This site poses a mixed chemical problem: a binder must cover aromatic and aliphatic side chains while accommodating the charged groups and exposed backbone beside them. The target is a MerR HTH family regulatory protein from Chitinophaga, possibly a single domain of it, and the binder is an antibody Fv.

Target sequence: MNTATAEPDSSIELRAYTTRALSKIYGVDERTFKKWLQPFTREIGEKRGYYFTIAQVQIILDKIGLP

Starting design: VH: EVQLQESGPSLVKPSQTLSLTCSVTGVSITSYEWNWIRKFPGNKFEYMGYIDEDGDTGYNPSLKSRISFTRDTSKNQFYLKLNSVTTEDTATYYCAIDELGIWGAGTTVTVSS VL: DVVMTQSPVSLPVSLGDQASISCRSSQSTGLKLLFFFMHWFLQKPGQSPKLLIYKFSNRASGVPDRFSGSGSGTDFTFKISRVEAEDLGVYFCFQDLRLPYTFGGGTKLEIK

Predicted structure:
């Protein structure tokens, strides 16, 4: 586990994630999470395979906020 | 032009199952998400849940043990089934498309002995 | 559950007045999405609800520009710049950020 997970909240480590992994971190189902990202589709861009890259995850955190 | 119309019984006895139909014209139900909402006496709305383009459902947690949605794509209809009703289920029931942009006219259901 | 606290319950106005309706969400401000999932409806007597404002401040098709939505944080405001007779009815805010989706308690706009 990364050193950031020592925090008392559900802090998200800045690394690559699948859509499903992020939705679990935010505590919602994948359908809801995809709807959350819809306004930012152009800014986030296409996943690399099944994963959002570190850069894309940073954009997601900046746009939708922390869990 | 999209139109929705609810139909079903106006009176249901306690402990019975309430079954309602939403009939859709103007679009195919497989192209949109569909919702059930009810309005209690006193202007209180409750969102009940959805059935999406693929037929997958999501329900209000307070109703999840008693409620189910289904659809019949050949009839262009989707359905609400609410088990074990009580007088607290007396309400006007509405169906609506997508983000609730268009609603049906509503059907009033009274649960009474 | 996300609670939508709407005020006032009743709003008597004269025709031509500005009307202002508040809605406050219990959703935490740490999550920045609430604006995209806030909507306003009107239900006129004997009619089904009609969407007026969607996703915070966007007017639905056919809705006059005298209707507007605004807000900051978890506090949202719906305004009518000059009330007309056709505007009377009960207004509701609504969130569809996460299930259960929830409505405010309603504000009845009526003539004094």
């Amino acid at each position: 586990m990364n050193t950031a997970t020592a925090e008392p909240d559900s802090s998200i480590e800045l690394r690559a994630y699948t859509t499903r992994a992020l939705s679990k971190i935010y505590g919602v189902d994948e359908r809801t999470f995809k709807k959350w990202l819809q306004p930012f589709t152009r800014e986030i861009g296409e996943k690399r395979g099944y994963y959002f890259t570190i850069a894309q995850v940073q954009i997601i955190l900046d746009k939708i906020g922390l869990p | 032009e999209v139109q929705l119309q609810e139909s079903g019984p106006s009176l249901v006895k306690p402990s019975q199952t309430l079954s309602l139909t939403c009939s859709v014209t103007g679009v195919s139900i497989t192209s949109y998400e569909w919702n059930w909402i009810r309005k209690f006496p006193g202007n209180k709305f409750e969102y009940m849940g959805y059935i999406d383009e693929d037929g997958d459902t999501g329900y209000n947690p307070s109703l999840k043990s008693r409620i189910s949605f289904t659809r019949d794509t050949s009839k262009n209809q989707f359905y609400l089934k609410l088990n074990s009703v009580t007088t607290e289920d007396t309400a006007t029931y509405y169906c609506a498309i997508d983000e609730l942009g268009i609603w049906g006219a509503g059907t009033t259901v009274t649960v009474s002995s | 559950d996300v609670v939508m606290t709407q005020s006032p319950v009743s709003l008597p106005v004269s025709l031509g007045d500005q009307a202002s309706i508040s809605c406050r969400s219990s959703q935490s401000t740490g999550l920045k999405l609430l604006f995209f999932f806030m909507h306003w409806f009107l239900q006129k007597p004997g009619q089904s609800p009609k969407l007026l404002i969607y996703k915070f401040s966007n007017r639905a098709s056919g809705v006059p520009d005298r209707f507007s939505g605004s807000g900051s944080g978890t506090d949202f405001t719906f305004k009518i710049s000059r009330v007309e007779a056709e505007d009377l009815g009960v207004y509701f805010c609504f969130q569809d950020l996460r299930l259960p989706y929830t409505f405010g308690g309603g504000t009845k706009l009526e003539i004094k």

All structures and binding changes are computed, not measured, and reflect how a predictive model judges each variant's interface. H: and L: mark the binder's heavy and light chains, each numbered sequentially, and unprefixed residues belong to the target. The parent is the best design so far.

At the start, CDR-L1 lies across Tyr26, Trp36, Pro39, Phe40 and Ile64, and CDR-L3 meets Val28 and Trp36. H:Glu33 forms salt bridges with Arg31 and Lys35, while H:Tyr50 and L:Tyr101 also touch Arg31.

## Variant 1: L:Thr29

With arginine in place of L:Thr29, predicted affinity is essentially unaltered. Neither side chain at this CDR-L1 position makes steady contact with the target, so the added charge has no evident partner. The hydrogen bond from L:Tyr101 to Arg31 disappears at no apparent cost. The parent stays.

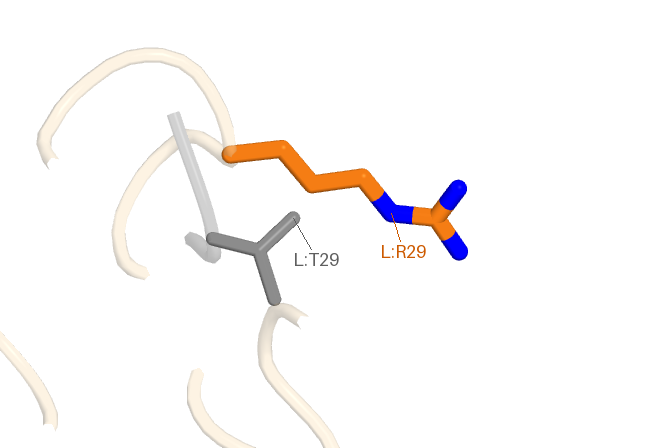
Arginine in place of L:Thr29, with the old side chain gray and the new one orange; target residues, blue in the close-ups, are too distant to appear here. Only one of the repeated predictions is pictured each time, with dashes for its possible hydrogen bonds; the text goes by what most predictions agree on, which may be fewer bonds.

## Variant 2: L:Leu97

With phenylalanine in place of L:Leu97, predicted binding deteriorates. Both CDR-L3 residues rest against Trp36 and make a backbone hydrogen bond to it, though L:Lys32 now loses touch with Gly65. The rigid ring may fit less comfortably, but the contacts explain little. The mutation is dropped.

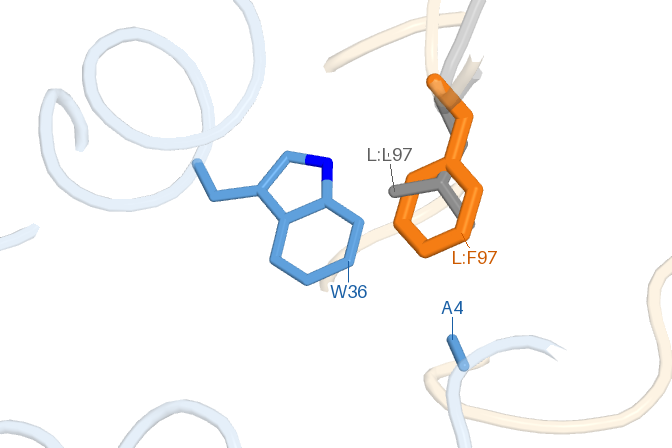
Phenylalanine in place of L:Leu97, with Ala4 and Trp36.

## Variant 3: H:Tyr50, L:Leu31, L:Tyr101

This variant has isoleucine in place of both H:Tyr50 and L:Leu31, and arginine in place of L:Tyr101. Of parent and variant, the better predicted binder is the parent. L:Ile31 still covers Tyr26 and Trp36, but both tyrosine contacts with Arg31 vanish, and L:Arg101 sits near the like-charged Lys35. Those changes plausibly outweigh a new salt bridge from H:Asp52 to Arg31.

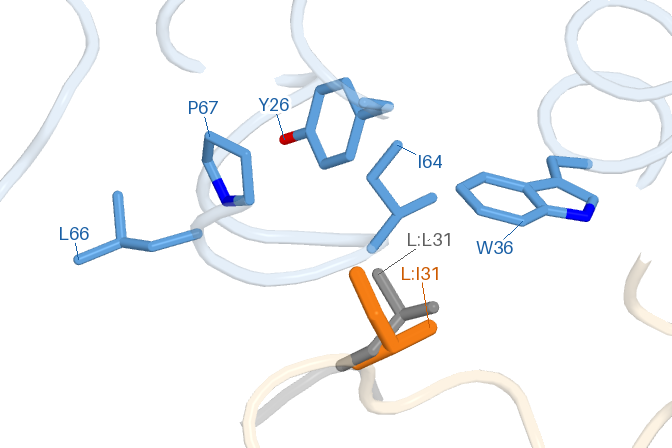
Isoleucine in place of L:Leu31, with Tyr26, Trp36, Ile64, Leu66 and Pro67.

## Variant 4: L:Arg98

The mutation is tryptophan in place of L:Arg98, and predicted affinity worsens. Arginine lies against both Val28 and Trp36, whereas the indole reaches only Trp36. Lys35 also trades its salt bridge with H:Glu33 for one with L:Asp96. A broad ring may suit this spot less well than a flexible chain, and the parent stays.

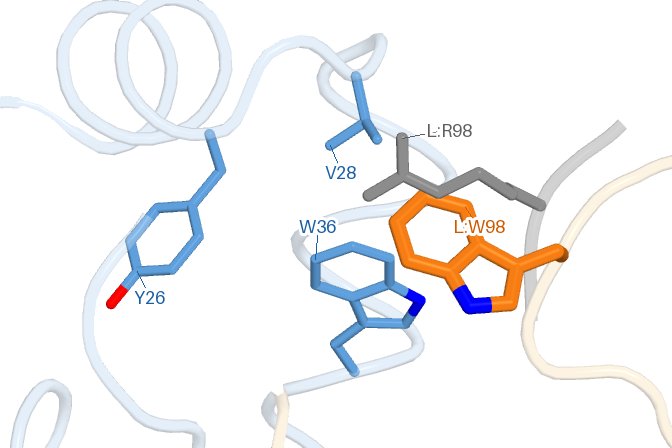
Tryptophan in place of L:Arg98, with Tyr26, Val28 and Trp36.

## Variant 5: H:Glu33

With arginine in place of H:Glu33, expected affinity is compromised. The CDR-H1 glutamate pairs with Arg31 and Lys35; arginine finds Asp29 instead, but brings positive charge close to Arg31. H:Tyr50 and L:Tyr101 both let go of Arg31, although H:Asp52 pairs with it. Repulsion is a likely cause, and glutamate is kept.

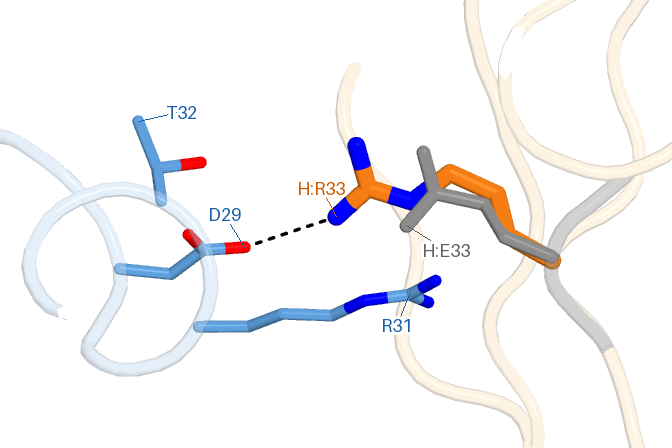
Arginine in place of H:Glu33, with Asp29, Arg31 and Thr32, the old binder laid onto the new pose.

## Variant 6: L:Leu31, L:Phe37, L:Tyr101

With glycine in place of L:Leu31, tyrosine in place of L:Phe37 and arginine in place of L:Tyr101, modelled binding deteriorates sharply. No reliable pose emerges, so the new contacts are unknown. In the parent, the first two residues flank Trp36 and the third hydrogen-bonds to Arg31. Lost nonpolar cover and added positive charge could both contribute, and none of the three is kept.

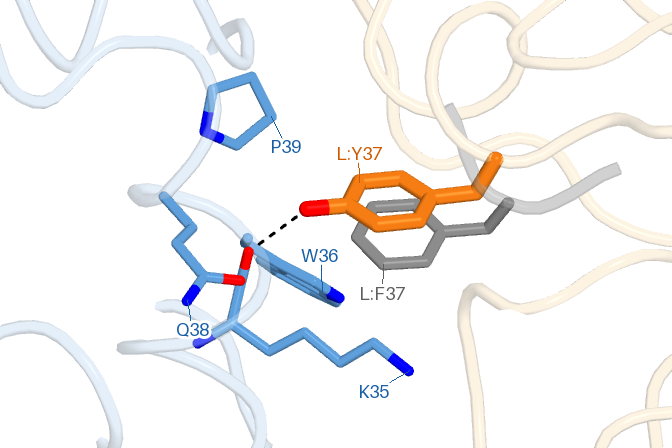
Tyrosine in place of L:Phe37, with Lys35, Trp36, Gln38 and Pro39.

## Variant 7: L:Leu33

Between the parent and a variant with tryptophan in place of L:Leu33, the better predicted binder is the parent, by far. Tryptophan still meets Trp36, Phe40 and Ile64, and adds a hydrogen bond to the Ile64 backbone. However, L:Leu31 leaves Tyr26 and Trp36, and L:Lys32 loses its backbone pairing with Ile64. The bulky ring seems to displace its CDR-L1 neighbors, a cost that new contacts with Asp29 and Lys35 do not recover.

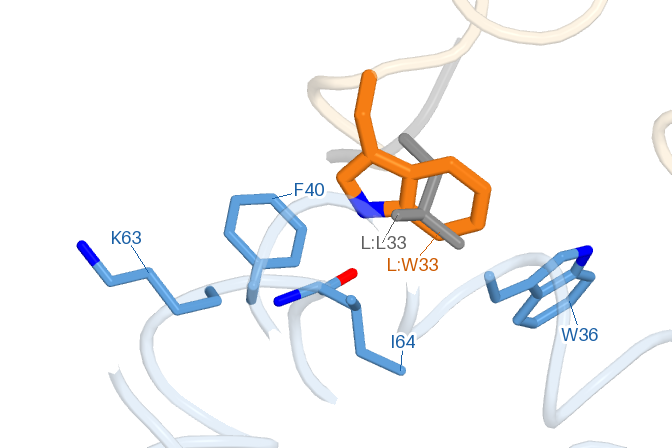
Tryptophan in place of L:Leu33, with Trp36, Phe40, Lys63 and Ile64.

## Variant 8: L:Leu31, L:Phe36, L:Leu97

The mutations are glutamate in place of L:Leu31, leucine in place of L:Phe36 and phenylalanine in place of L:Leu97. Predicted affinity worsens. L:Leu36 and L:Phe97 preserve their positions' contacts, but L:Glu31 abandons Tyr26 and Trp36. The L:Lys32 backbone bond to Ile64 and the H:Glu33 bridge to Lys35 also go. Since L:Phe97 is unfavorable alone, the glutamate cannot be singled out. The parent stays.

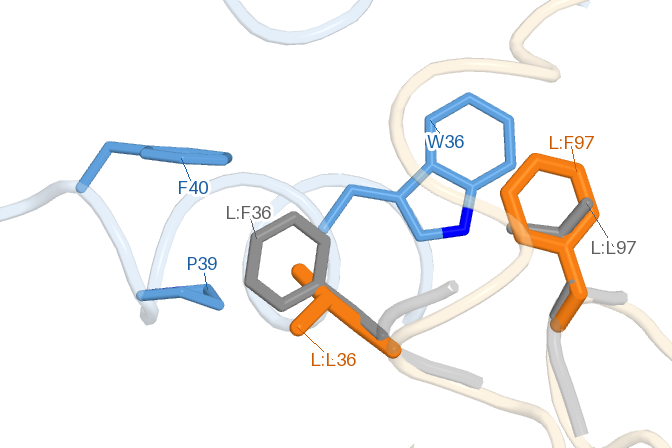
Phenylalanine in place of L:Leu97 and leucine in place of L:Phe36, with Trp36, Pro39 and Phe40.

## Variant 9: H:Glu33, L:Leu31, L:Arg98

With glutamine in place of H:Glu33, aspartate in place of L:Leu31 and methionine in place of L:Arg98, predicted affinity is about unaltered. The pose shifts: L:Asp31 has no steady partner, L:Lys32 releases Asp62 and Ile64, and L:Met98 keeps Trp36 but not Val28. H:Gln33 hydrogen-bonds to Arg31, H:Asp52 pairs with that arginine, and L:Phe37 and L:Asp96 engage Lys35. These gains may offset the losses, and the parent stays.

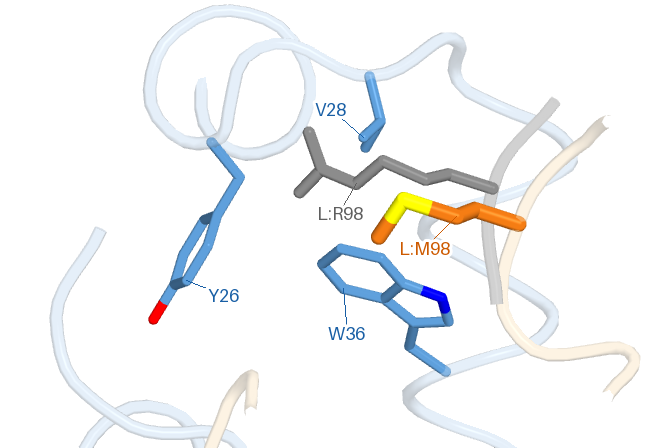
Methionine in place of L:Arg98, with Tyr26, Val28 and Trp36.

## Variant 10: L:Leu31, L:Leu33, L:Phe36

With tryptophan in place of L:Leu31, tyrosine in place of L:Leu33 and asparagine in place of L:Phe36, predicted binding deteriorates greatly. The complex cannot be modelled with confidence. Two large rings replace the leucines around Trp36, and a polar amide replaces the cover over Pro39 and Phe40. Crowding would fit variant 7, but no mutation is isolated here. All are dropped.

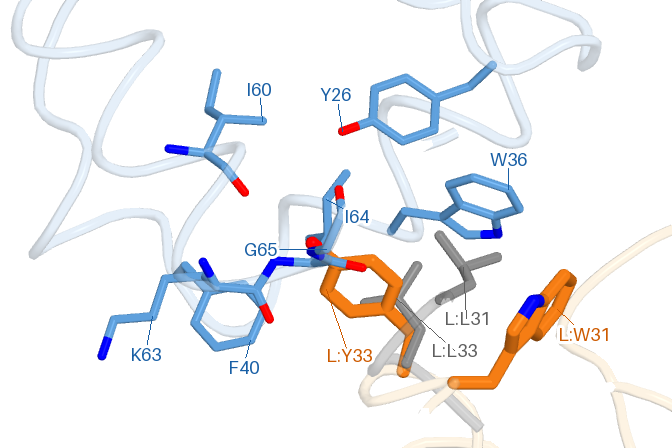
Tyrosine in place of L:Leu33 and tryptophan in place of L:Leu31, laid onto the parent's pose near Tyr26, Trp36, Phe40 and Ile64.

## Variant 11: H:Tyr50, L:Lys32, L:Leu97

This variant has tryptophan in place of H:Tyr50, serine in place of L:Lys32 and isoleucine in place of L:Leu97. Of parent and variant, neither is clearly the better predicted binder. H:Trp50 still leans on Arg31, and L:Ile97 retains both interactions with Trp36. L:Ser32 exchanges lysine's contacts with Asp62, Ile64 and Gly65 for a hydrogen bond to the Lys63 backbone, while L:Leu31 leaves Tyr26 and Trp36. Why these losses cost so little is unclear. The parent stays.

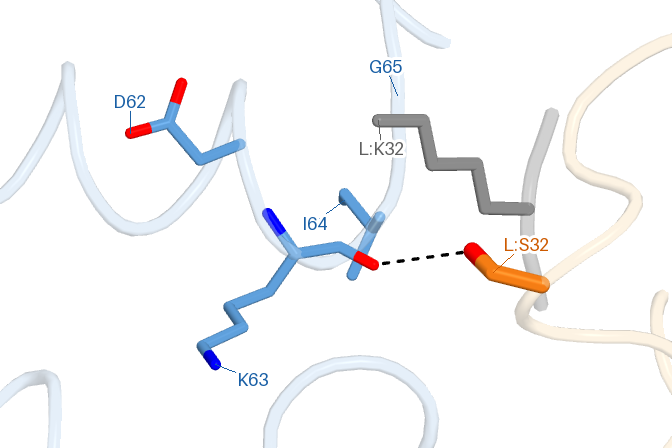
Serine in place of L:Lys32, with Asp62, Lys63, Ile64 and Gly65.

## Variant 12: H:Glu33, H:Tyr50, L:Leu33

The mutations are tyrosine in place of H:Glu33, aspartate in place of H:Tyr50 and isoleucine in place of L:Leu33. Predicted affinity is roughly maintained. H:Tyr33 only grazes Arg31, but H:Asp50 and H:Asp52 both form salt bridges with it, suggesting that the negative charge can be supplied from CDR-H2. L:Ile33 keeps Trp36, Phe40 and Ile64. The combination is not carried forward.

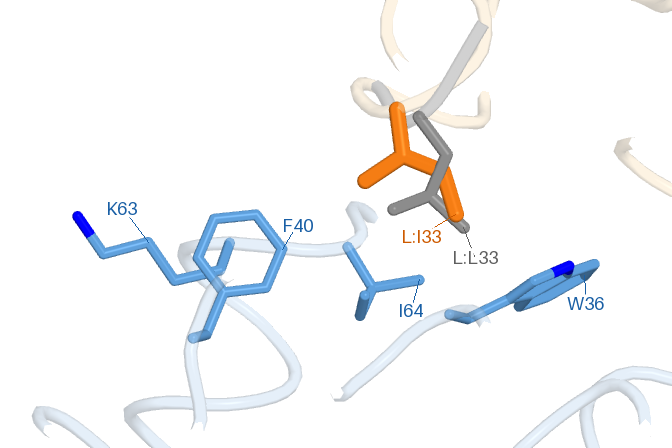
Isoleucine in place of L:Leu33, with Trp36, Phe40, Lys63 and Ile64.

## Variant 13: L:Leu33

With isoleucine alone in place of L:Leu33, predicted affinity is improved. The side chain touches the same Trp36, Phe40 and Ile64, and nearby L:Leu31 now reaches Ile64 too. Branching closer to the backbone, at unchanged size, may let the loop settle more snugly. The heavy-chain mutations in variant 12 apparently mask this benefit. This variant becomes the parent.

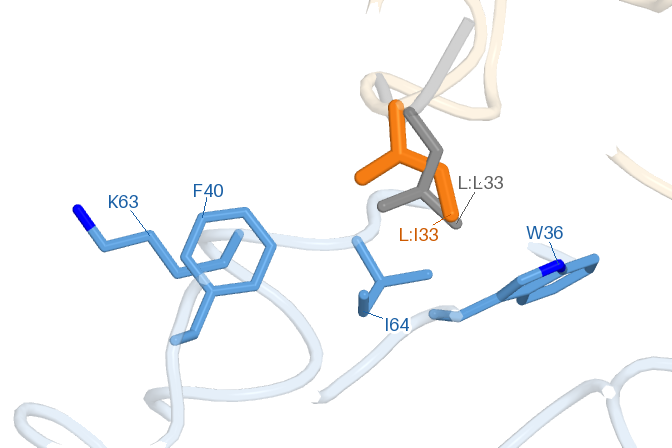
Isoleucine as the sole mutation, in place of L:Leu33, with Trp36, Phe40, Lys63 and Ile64.

## Variant 14: H:Leu100, L:Phe36, L:Asp96

With tyrosine in place of H:Leu100, leucine in place of L:Phe36 and asparagine in place of L:Asp96, predicted binding improves. L:Leu36 covers Pro39 and Phe40 as phenylalanine does. The other two positions, in CDR-H3 and CDR-L3, have no steady target contact before or after. The contacts neither explain the gain nor credit one mutation, and all three pass into the new parent.

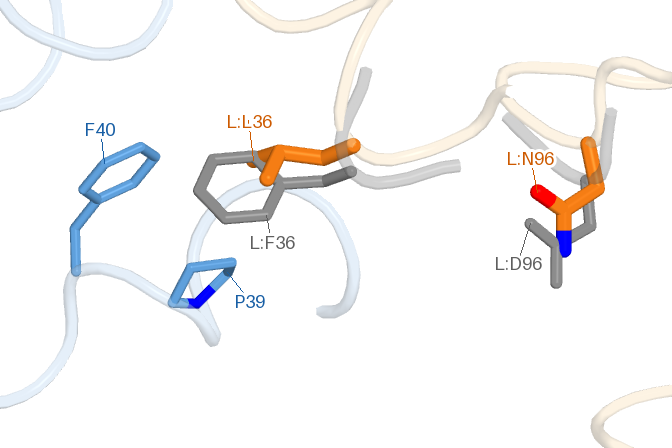
Leucine in place of L:Phe36 and asparagine in place of L:Asp96, with Pro39 and Phe40.

## Variant 15: H:Glu33

Between the new parent and a variant with arginine in place of H:Glu33, the better predicted binder is the parent. Salt bridges to Arg31 and Lys35 give way to like charges in close approach, and H:Tyr50 loses its hold on Arg31. As in variant 5, H:Asp52 pairs with Arg31, but apparently cannot make up for the repulsion.

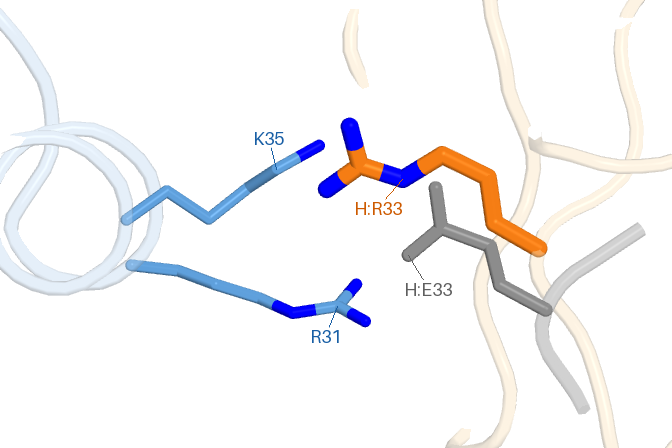
Arginine in place of H:Glu33, with Arg31 and Lys35.

## Variant 16: H:Tyr50

The mutation is phenylalanine in place of H:Tyr50, and expected affinity is about maintained. In this parent, tyrosine both rests on Arg31 and hydrogen-bonds to it. Phenylalanine keeps the ring contact, and H:Asp52 gains a salt bridge to Arg31, so the hydroxyl appears replaceable. The parent stays.

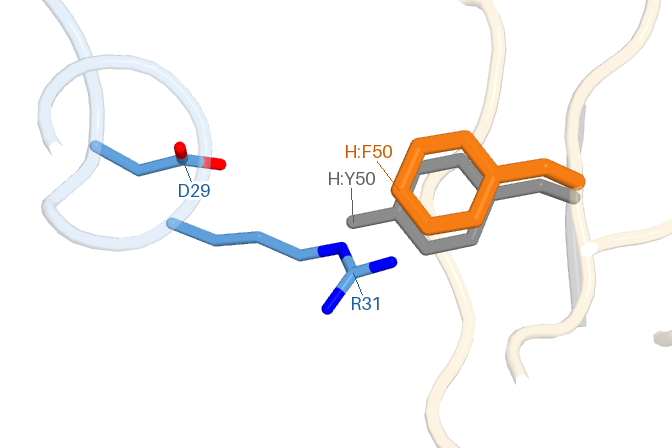
Phenylalanine in place of H:Tyr50, with Asp29 and Arg31.

## Variant 17: L:Ser28, L:Gly30, L:Leu31

With alanine in place of L:Ser28, leucine in place of L:Gly30 and methionine in place of L:Leu31, predicted affinity is compromised. L:Leu30 takes over Tyr26 and Trp36, L:Met31 loses steady contact, and a faint touch from position L:28 to Pro67 fades. The parent's backbone hydrogen bonds, from L:Gly30 and L:Leu31 to Leu66 and from L:Lys32 to Ile64, all disappear. The loop seems to slip out of register, and the mutations are dropped.

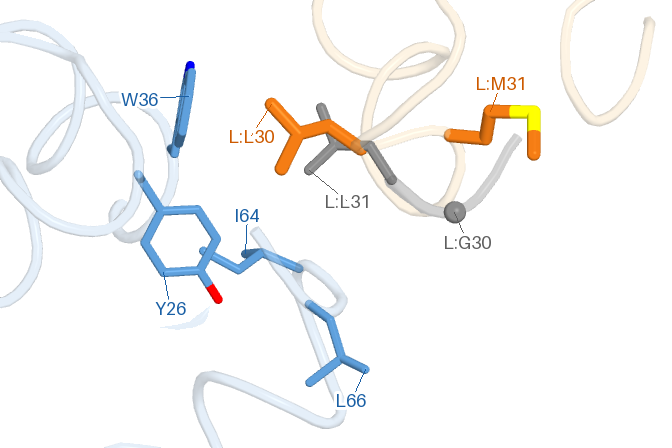
Leucine in place of L:Gly30 and methionine in place of L:Leu31, with Tyr26, Trp36, Ile64 and Leu66, the old binder laid onto the new pose.

## Variant 18: H:Tyr32, L:Leu31, L:Leu36

With glycine in place of H:Tyr32, glutamine in place of L:Leu31 and phenylalanine in place of L:Leu36, predicted binding deteriorates steeply. Position H:32 has no steady target contact either way, and L:Phe36 still covers Pro39 and Phe40. L:Gln31 gives up Tyr26, Trp36 and Ile64, and the backbone pairing with Ile64 and Leu66 is lost. Release of CDR-L1 is a plausible cause, though each mutation's share is unknown. The parent stays.

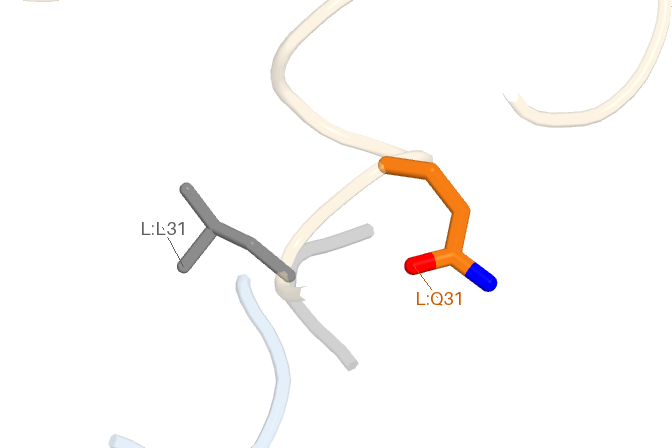
Glutamine in place of L:Leu31, the old binder laid onto the new pose, with no target residue near enough to draw.

## The resulting design

The best design is variant 14, which carries L:Ile33, L:Leu36, L:Asn96 and H:Tyr100. Its interface is confidently modelled, and its predicted binding is far better than that of the starting design.

Final sequence: VH: EVQLQESGPSLVKPSQTLSLTCSVTGVSITSYEWNWIRKFPGNKFEYMGYIDEDGDTGYNPSLKSRISFTRDTSKNQFYLKLNSVTTEDTATYYCAIDEYGIWGAGTTVTVSS VL: DVVMTQSPVSLPVSLGDQASISCRSSQSTGLKILFLFMHWFLQKPGQSPKLLIYKFSNRASGVPDRFSGSGSGTDFTFKISRVEAEDLGVYFCFQNLRLPYTFGGGTKLEIK

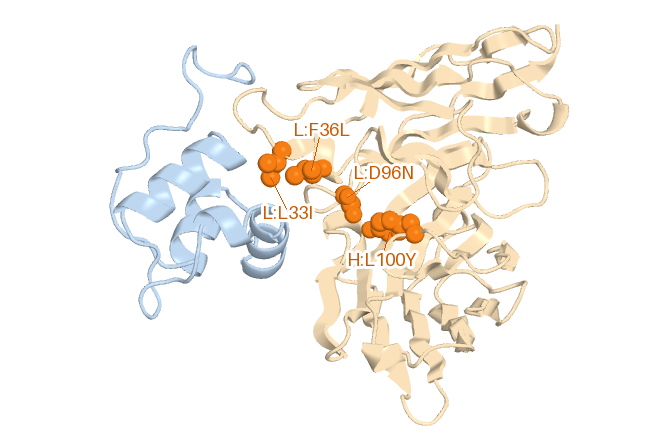
The whole final complex, with the target pale blue, the binder pale orange and side chains that differ from the start as orange spheres.

## What this target wants

The predictions favor moderately sized nonpolar side chains over the patch around Trp36. Isoleucine at L:33, against Trp36, Phe40 and Ile64, is the only gain isolated to one mutation. Around it, L:Leu31 covers Tyr26, Trp36 and Ile64, L:Leu36 covers Pro39 and Phe40, and L:Phe37 and L:Leu97 flank Trp36. The flexible L:Arg98 lies along Val28 and Trp36 and hydrogen-bonds to the Tyr26 backbone.

They also favor preserving the backbone pairing of L:Gly30, L:Leu31 and L:Lys32 with Leu66 and Ile64. Near Arg31 and Lys35 they favor a carboxylate, here H:Glu33, supported by an aromatic ring at H:50, although other arrangements are tolerated when an acid in CDR-H2 serves Arg31.

The predictions disfavor arginine at H:33 and bulky aromatic replacements at L:33, L:97 and L:98. Replacing L:Leu31 also looks risky: it is tested only alongside other mutations, but no such variant improves on its parent and most fall behind.